A tryptophan, set on a helix among smaller nonpolar residues, was the landmark of the binding site on this target, a TetR/AcrR family transcriptional regulator from Actinomycetes. Every structure and binding outcome described here was computed, and none was measured.

The target sequence was: MTSLRHNGPEKPDQTDTQPGTQPDSPRDGYLDAARACILDVGWRRTTLTEVARRAGVSRMTIYRTWADMPKLLGDLMTREWAGVVAATVAGEDPDAPTVDRLVADVVGTVRSLRENELFVRIVELDPELLLPYLLSRRGRSQDAILALTTEQVRAGQAEGTIRAGNPVAIARGLLLAAHGFVLSAHTMVDDDVTEDELDAELTTLLTRALAP

The starting design, a 93-residue minibinder with three helices, was: GDDEEQELADRNMVRFLEPFVRRIREAIARKARKVVREARESGEMTPEETRERIERLARRMINSALLSPFAGFPFDDDLFDRVRRALRRLGFI

Co-folded model of the target and the binder:
């Protein structure tokens, strides 16, 4: 099933390169160029040829690394995710009760996606990348998250800090609630309500829903 | 063949994810050093109890790292599988 397919033109076009800065590895430099392209014109309009031009290398150099834009996008999004997660985990209190860590992880994910420039740009210009996972079926990444969340709910139940009930159903309820904040929170922010206030509301909602 | 192509892709994903795993391990190490300092200052924990607390801390941080971002972003199943295989080869999961 296709979820990250690139629909733009793939025709080769040679241009002189312009980039001035090299990151720690050549692959990071290519991903930086792709990130810049996507921020400028969106996923659909970004091609491997344009990435090569911005990275200051030949098309062949890019094709040796990624066969197509979806494979490049997968690596880019993995790097973006890894950076956000590492920073978030470094700031957590691992000694907090399970319920507090679980709520913080969910709320932190919502906040991190809202604050991430690349994720916001993809949602703005290419929202169809999200639709198959919302409307058709769960992917394996969502299944893995639900399994881990279920184990956290079980742990909290064993501690007495999360209410009795079917931990699978509780975990799915948390994910469904989080989806609304990921997808629609931007429509709810104005002069009356800030993003931080919505984060606090989600925290309260999840904490009380999980309370014994 | 297909096995050889997957092995090359898996090795490339391992190399790509190594900085992420290193950053998480460094964060765990920093908090573990804090636990060791507190145990030494209090004198109330055995070395075994200190090690067990550090193991719990590490497991919790790894679980948070695995939970946090996948809920909101659609990794296709092939990419997700490649990421998981690479994390397993790195000993992260």
């Amino acid at each position: 099933m296709t979820s990250l397919r690139h629909n733009g033109p793939e025709k080769p076009d040679q241009t002189d390169t312009q980039p001035g800065t090299q990151p720690d590895s050549p692959r990071d430099g290519y991903l930086d160029a792709a990130r810049a392209c996507i921020l400028d014109v969106g996923w659909r309009r970004t091609t491997l040829t344009e990435v090569a031009r911005r990275a200051g290398v030949s098309r062949m150099t890019i094709y040796r690394t990624w066969a197509d834009m979806p494979k490049l996008l997968g690596d880019l999004m993995t790097r973006e995710w890894a950076g956000v997660v590492a920073a978030t985990v470094a700031g957590e209190d691992p000694d907090a009760p399970t319920v507090d860590r679980l709520v913080a992880d969910v709320v932190g994910t919502v906040r991190s996606l809202r604050e991430n420039e690349l994720f916001v740009r993809i949602v703005e210009l290419d929202p169809e990348l999200l639709l198959p996972y919302l409307l058709s079926r769960r992917g394996r990444s969502q299944d893995a998250i639900l399994a881990l969340t279920t184990e956290q709910v079980r742990a909290g139940q064993a501690e007495g800090t999360i209410r009795a009930g079917n931990p699978v159903a509780i975990a799915r309820g948390l994910l469904l609630a989080a989806h609304g904040f990921v997808l629609s929170a931007h429509t709810m922010v104005d002069d009356d309500v800030t993003e931080d206030e919505l984060d606090a509301e989600l925290t309260t909602l999840l904490t009380r829903a999980l309370a014994p | 063949g297909d096995d050889e192509e997957q092995e090359l892709a898996d090795r490339n994903m391992v190399r790509f994810l190594e900085p992420f795993v290193r950053r998480i391990r460094e964060a765990i190490a920093r908090k573990a050093r804090k636990v060791v300092r507190e145990a030494r200052e209090s004198g109330e924990m055995t070395p075994e109890e200190t090690r067990e607390r550090i193991e719990r801390l590490a497991r919790r941080m790894i679980n948070s790292a695995l939970l946090s971002p996948f809920a909101g972003f659609p990794f296709d199943d092939d990419l997700f599988d490649r990421v998981r295989r690479a994390l397993r080869r790195l000993g992260f999961i």

Each candidate was made from the working design, meaning the best so far, and compared with it.

The first candidate was N12E+A65R. The binder's Asn12 only grazed target Arg27, and its Ala65 lay loosely against target Trp81, Val85 and Val89. Were the pair adopted, the prediction ran, the target would be held about equally tightly. Glu12 found no lasting partner, while Arg65 formed a salt bridge with target Glu92. Binder Ser64 lost its hydrogen bond to target Asp105, which may have cancelled the gain. Neither substitution was kept.

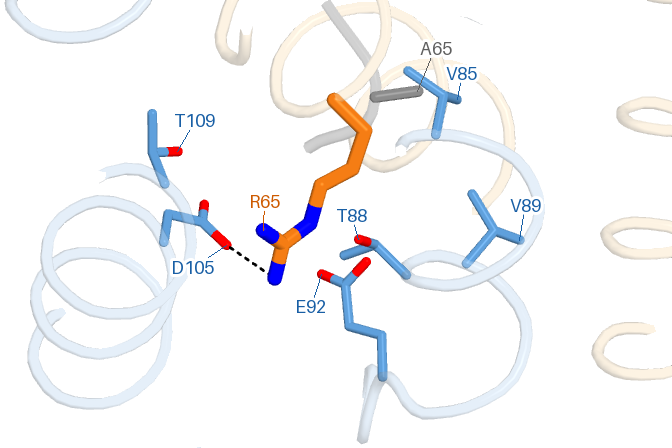
A65R is shown near target Glu92 and Asp105, with the old side chain gray, the new one orange and target residues blue. Here and below, any dashes link polar atoms that lie close in one sampled model; the description keeps to bonds found in a majority of the models.

A71D changed a second-helix alanine that brushed target Gln142, Ile145 and Leu175. If it went ahead, the working design was expected to remain by far the better binder, so it was dropped. The candidate could not be placed reliably on the target. A carboxylate probably paid too much to shed its water in these largely nonpolar surroundings.

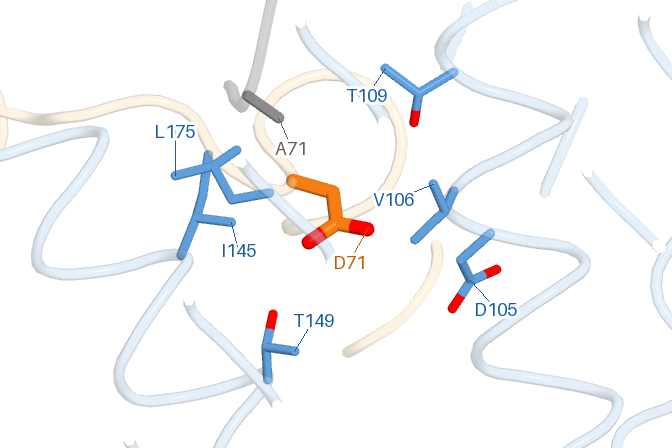
A71D is overlaid on the earlier design's pose, near target Thr109, Ile145 and Leu175.

L79I altered a third-helix leucine resting on target Gly74. Next to the working design, this candidate was predicted to bind about equally well, and it was set aside. Isoleucine still met Gly74, suggesting that either branched shape could cover this spot.

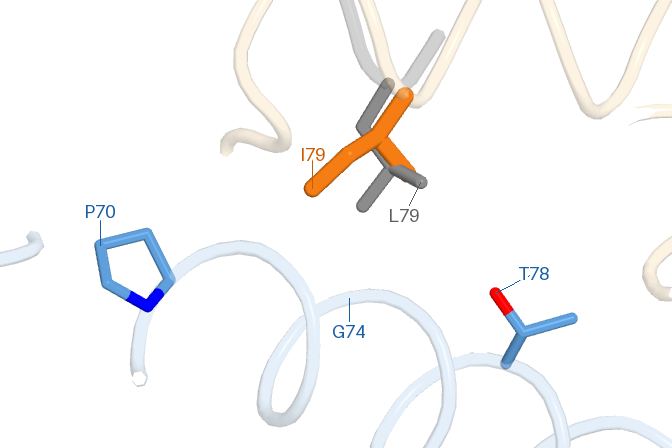
L79I is shown beside target Pro70, Gly74 and Thr78.

R60G removed a second-helix arginine that hydrogen-bonded to the backbone of target Pro94 and lay against the target's Arg101, another positive charge. Were it adopted, the modelled grip would be about the same, so arginine stayed. Glycine hardly reached the target. Relief from charge repulsion may have balanced the lost contacts.

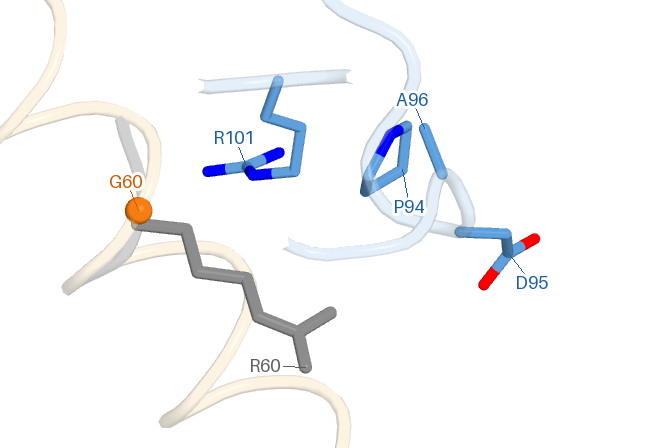
R60G is shown near target Pro94 and Arg101.

R23G+K31A changed the first helix, where Arg23 leaned on target Ala86, and Lys31 touched target Pro94 and hydrogen-bonded to the target backbone at Ala90 and Glu92. If the pair went ahead, the working design would be much the stronger predicted binder, and it was rejected. No dependable arrangement emerged. Lost contacts or glycine's tendency to loosen helices could have been responsible.

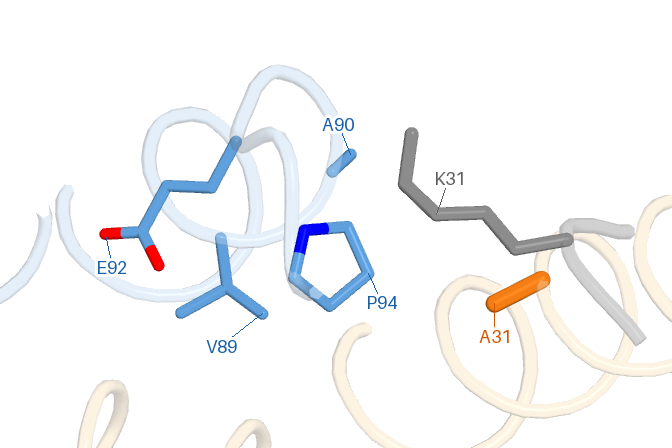
K31A is overlaid on the earlier design's pose, beside target Ala90, Glu92 and Pro94.

A65Q+L67K replaced the binder's lightly engaged Ala65 and its Leu67, which sat against target Leu148. Compared with the working design, the candidate was predicted to bind far worse and was discarded. Its placement was uncertain. Putting a charge against leucine was a plausible cause, especially since position 65 had tolerated arginine, but neither substitution was tested alone.

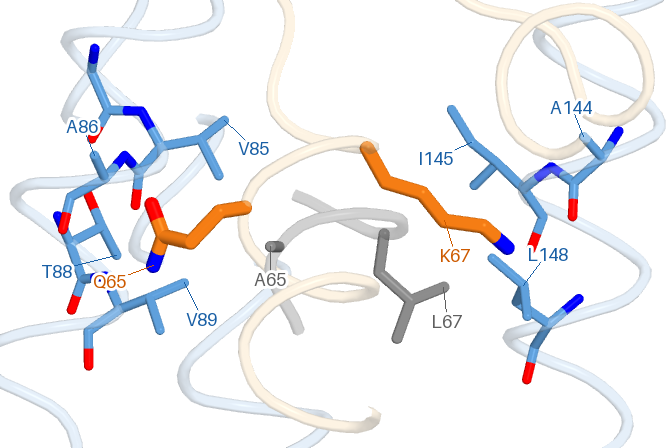
A65Q+L67K is overlaid on the earlier design's pose, near target Val85, Val89 and Leu148.

F16Q+L17S acted on the first helix, where Phe16 covered target Leu31, Asp75, Thr78 and Arg79, and Leu17 skimmed Thr78. Were both adopted, the computed hold would be far weaker, so neither was kept. The candidate had no convincing fit. This stretch probably needed nonpolar surface, though the share of each position was unknown.

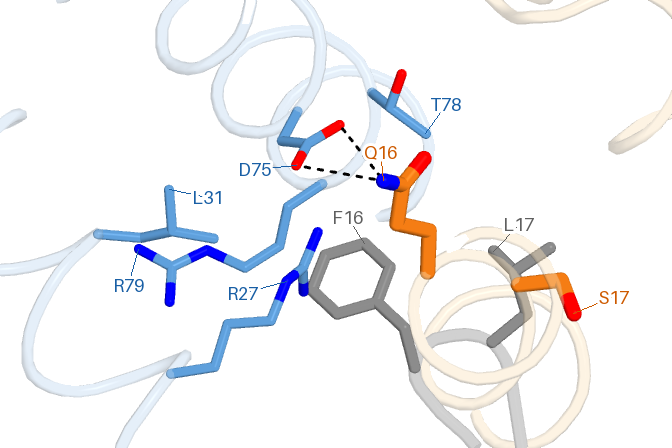
F16Q+L17S is shown with target Leu31, Asp75, Thr78 and Arg79.

S68N+D81W replaced a second-helix serine just within reach of target Thr109 and a third-helix aspartate salt-bridged to target Arg140. If the pair went ahead, the working design would be roughly matched in predicted binding, and so it stayed unchanged. Asn68 met target Val85 and the new tryptophan lay against Arg140, but binder Asp77 also lost its salt bridge to that arginine. Added packing perhaps offset the lost charge pairing.

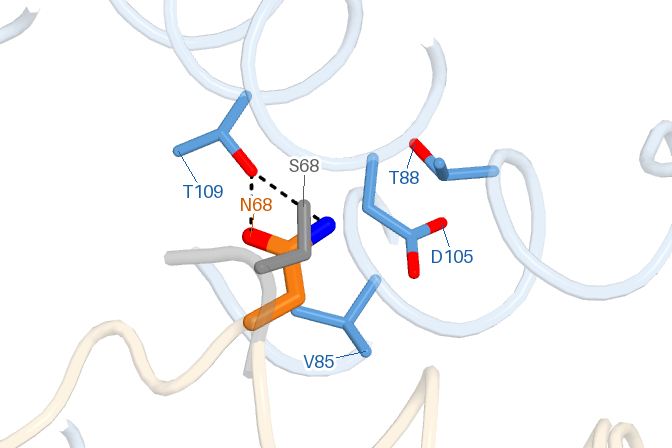
S68N is shown near target Val85, Asp105 and Thr109.

A71M+F75S changed the binder's Ala71, close to target Ile145, and its loop residue Phe75, whose backbone hydrogen-bonded to target Tyr133. Beside the working design, this candidate bound far worse in the prediction and was dropped. No trustworthy complex was obtained. Taken with A71D, this hinted that position 71 had little room, although losing the aromatic ring could also have mattered.

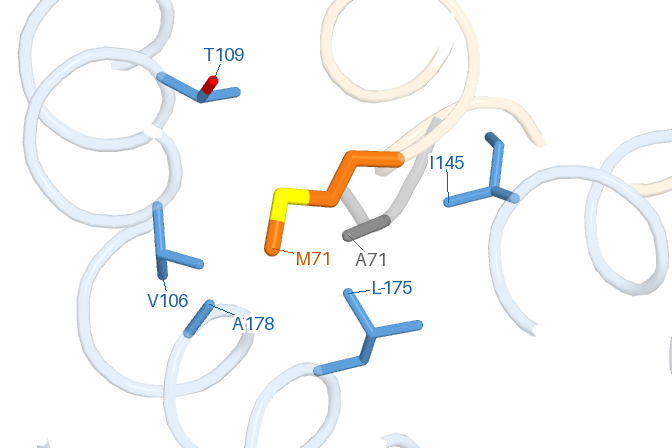
A71M is shown among target Val106, Thr109, Ile145 and Leu175.

R60N replaced the binder arginine lying against target Pro94 and Arg101. Were it adopted, the target was expected to be held more tightly, and it entered the working design. Asn60 preserved the packing and the hydrogen bond to the Pro94 backbone, and also hydrogen-bonded to Arg101. Like glycine it removed the repulsion, but it apparently came out ahead by retaining useful contacts.

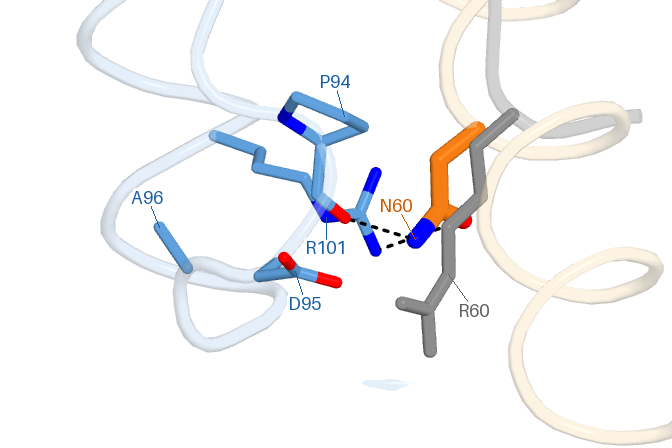
R60N is shown beside target Pro94 and Arg101.

F70D+F75Y changed binder Phe70, which nestled against target Trp81, Ser141 and Ile145, and binder Phe75, which now touched target Thr78 and Trp81. If the pair went ahead, the working design was predicted to remain far superior as a binder, so both were declined. The candidate could not be positioned with confidence. Burying a charge at position 70 seemed a likelier cause than adding a hydroxyl at 75.

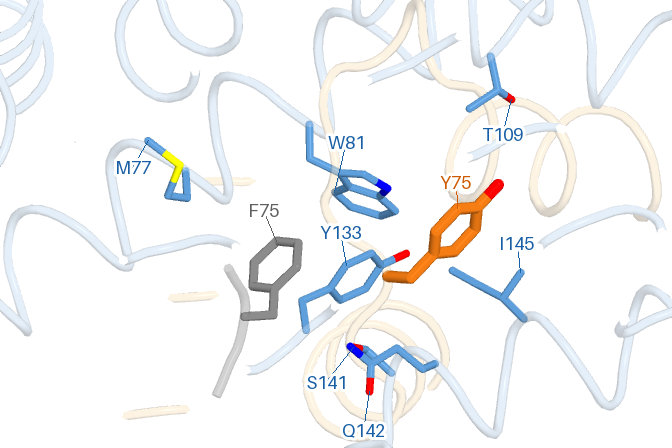
F75Y is overlaid on the earlier design's pose, near target Met77, Trp81 and Tyr133.

D77L replaced a third-helix aspartate that formed a salt bridge with target Arg140 and hydrogen-bonded to its backbone. Relative to the working design, predicted binding was worse, and aspartate was retained. Leucine settled against target Tyr133 and Gly139, while binder Phe80 lost touch with Arg140. The new packing apparently did not repay the loosened hold on that arginine.

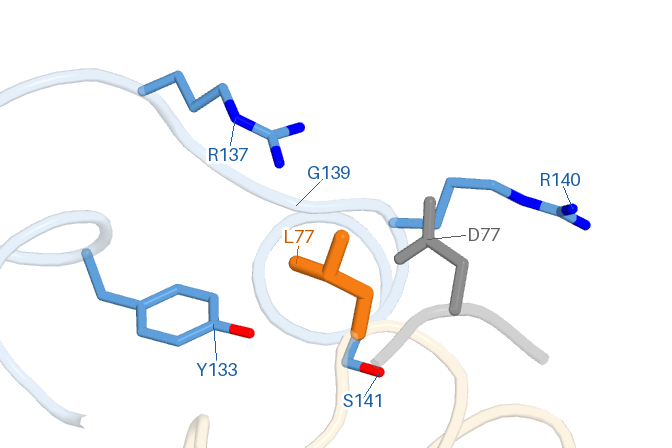
D77L is shown with target Tyr133, Gly139 and Arg140.

F16I+S68Q changed binder Phe16, still on target Leu31, Asp75, Thr78 and Arg79, and binder Ser68, which only grazed target Trp81, Val85 and Thr109. Were the pair adopted, the modelled hold would be far tighter, and both joined R60N in the working design. Ile16 kept all those partners except Leu31, Gln68 reached Val85, and binder Asn12 gained hydrogen bonds to target Arg27 and the Thr65 backbone. A smaller nonpolar residue may have let the first helix seat better while glutamine filled a gap, but neither could be credited alone.

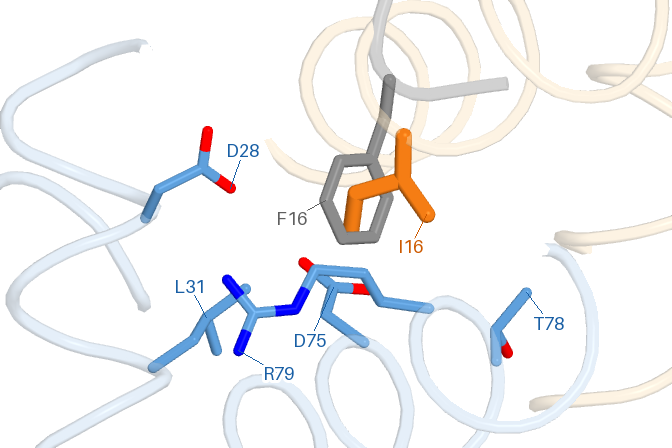
F16I is shown with target Leu31, Asp75, Thr78 and Arg79.

N60H+A65L replaced the binder asparagine bonded to target Pro94 and Arg101 and the alanine skirting target Val85 and Val89. If the pair went ahead, the working design would be the better predicted binder by a wide margin, so it stood. His60 traded its partners for a hydrogen bond to target Glu92, and Leu65 pressed on target Ala82 and Val85. Binder Ile16, Phe20 and Ile24 lost contact with target Thr78, Val85 and Val89, respectively. Either the lost bonds or crowding of the first helix could have contributed.

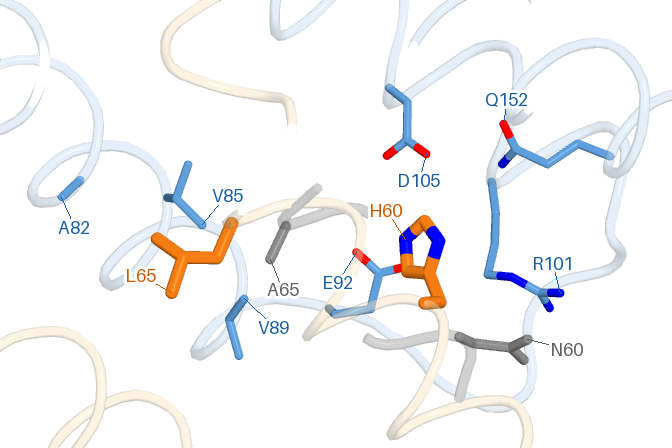
N60H+A65L is shown near target Ala82, Val85, Glu92 and Arg101.

P69L replaced a second-helix proline resting on target Val85. Next to the working design, this candidate was computed to bind better, and the substitution was carried forward. Leu69 lay against target Ala82, and the backbones of binder Gln68 and Leu69 hydrogen-bonded to target Trp81. Binder Phe70 also gained target Ala144 and Leu148, although some other contacts lapsed. Removing proline's rigid ring probably let the backbone adjust toward the tryptophan.

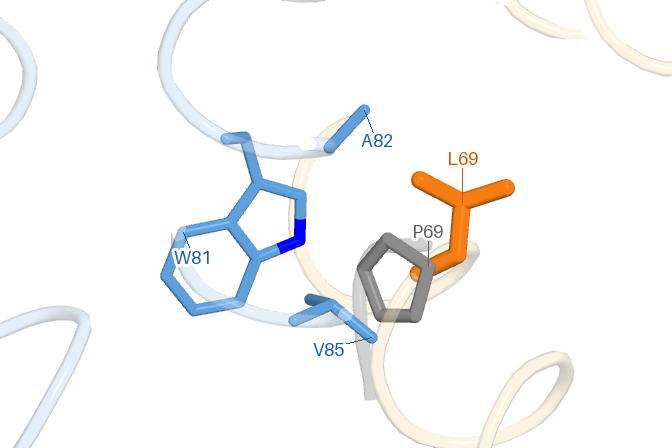
P69L is shown beside target Trp81, Ala82 and Val85.

F75Y+D76N altered the binder's loop, where Phe75 now lay on target Leu129, Leu130 and Tyr133, and Asp76 brushed Tyr133. Were the pair adopted, the target was expected to be held about as tightly, so neither was kept. Tyr75 retained Leu130 and Tyr133, and Asn76 stayed peripheral. Preserving an aromatic ring probably preserved most of the packing.

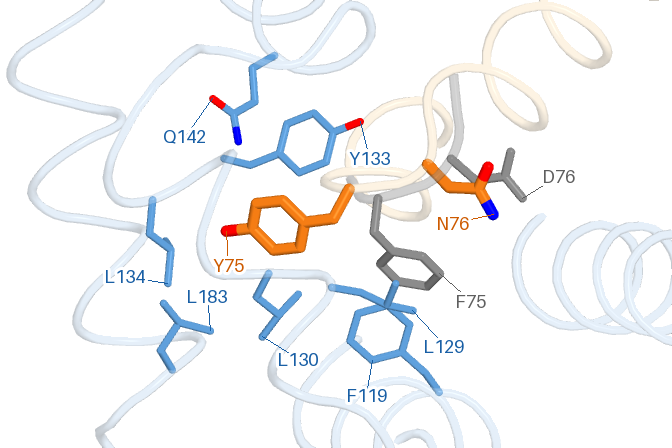
F75Y+D76N is shown with target Leu129, Leu130 and Tyr133.

The best design overall carried F16I+R60N+S68Q+P69L. It had a confidently modelled interface and was predicted to bind far better than the start.

Its sequence was: GDDEEQELADRNMVRILEPFVRRIREAIARKARKVVREARESGEMTPEETRERIERLARNMINSALLQLFAGFPFDDDLFDRVRRALRRLGFI

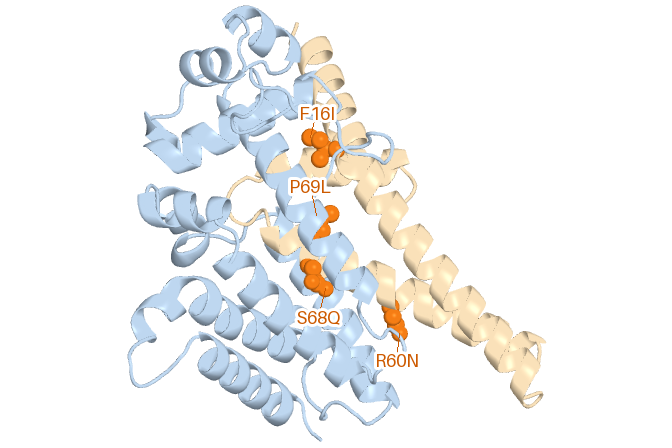
The whole final complex is shown with the target pale blue, the binder pale orange and side chains that differ from the start as orange spheres.

The predictions favored a nonpolar binder face with well-placed polar partners around it. On the first helix, that meant a hydrophobic residue at 16, isoleucine in the best design, with Phe20 and Ile24 along target Ala82 to Val89, and Arg23 and Lys31 retained. On the second, they favored neutral, hydrogen-bonding Asn60 beside target Arg101 and leucine over proline at 69 near target Trp81. Gln68, judged only together with Ile16, ended up hydrogen-bonded to target Glu92 and Asp105. Further along, the best design kept Phe70 against target Ile145 and Leu148, an aromatic ring at 75 against target Tyr133, and acidic Asp77 facing target Arg140.

Single substitutions argued against aspartate at binder position 71 and leucine at 77. With less certainty, paired substitutions argued against making 16 and 17 polar, stripping the side chains at 23 and 31, placing a charge at 67 or 70, and combining His60 with Leu65 or Met71 with Ser75.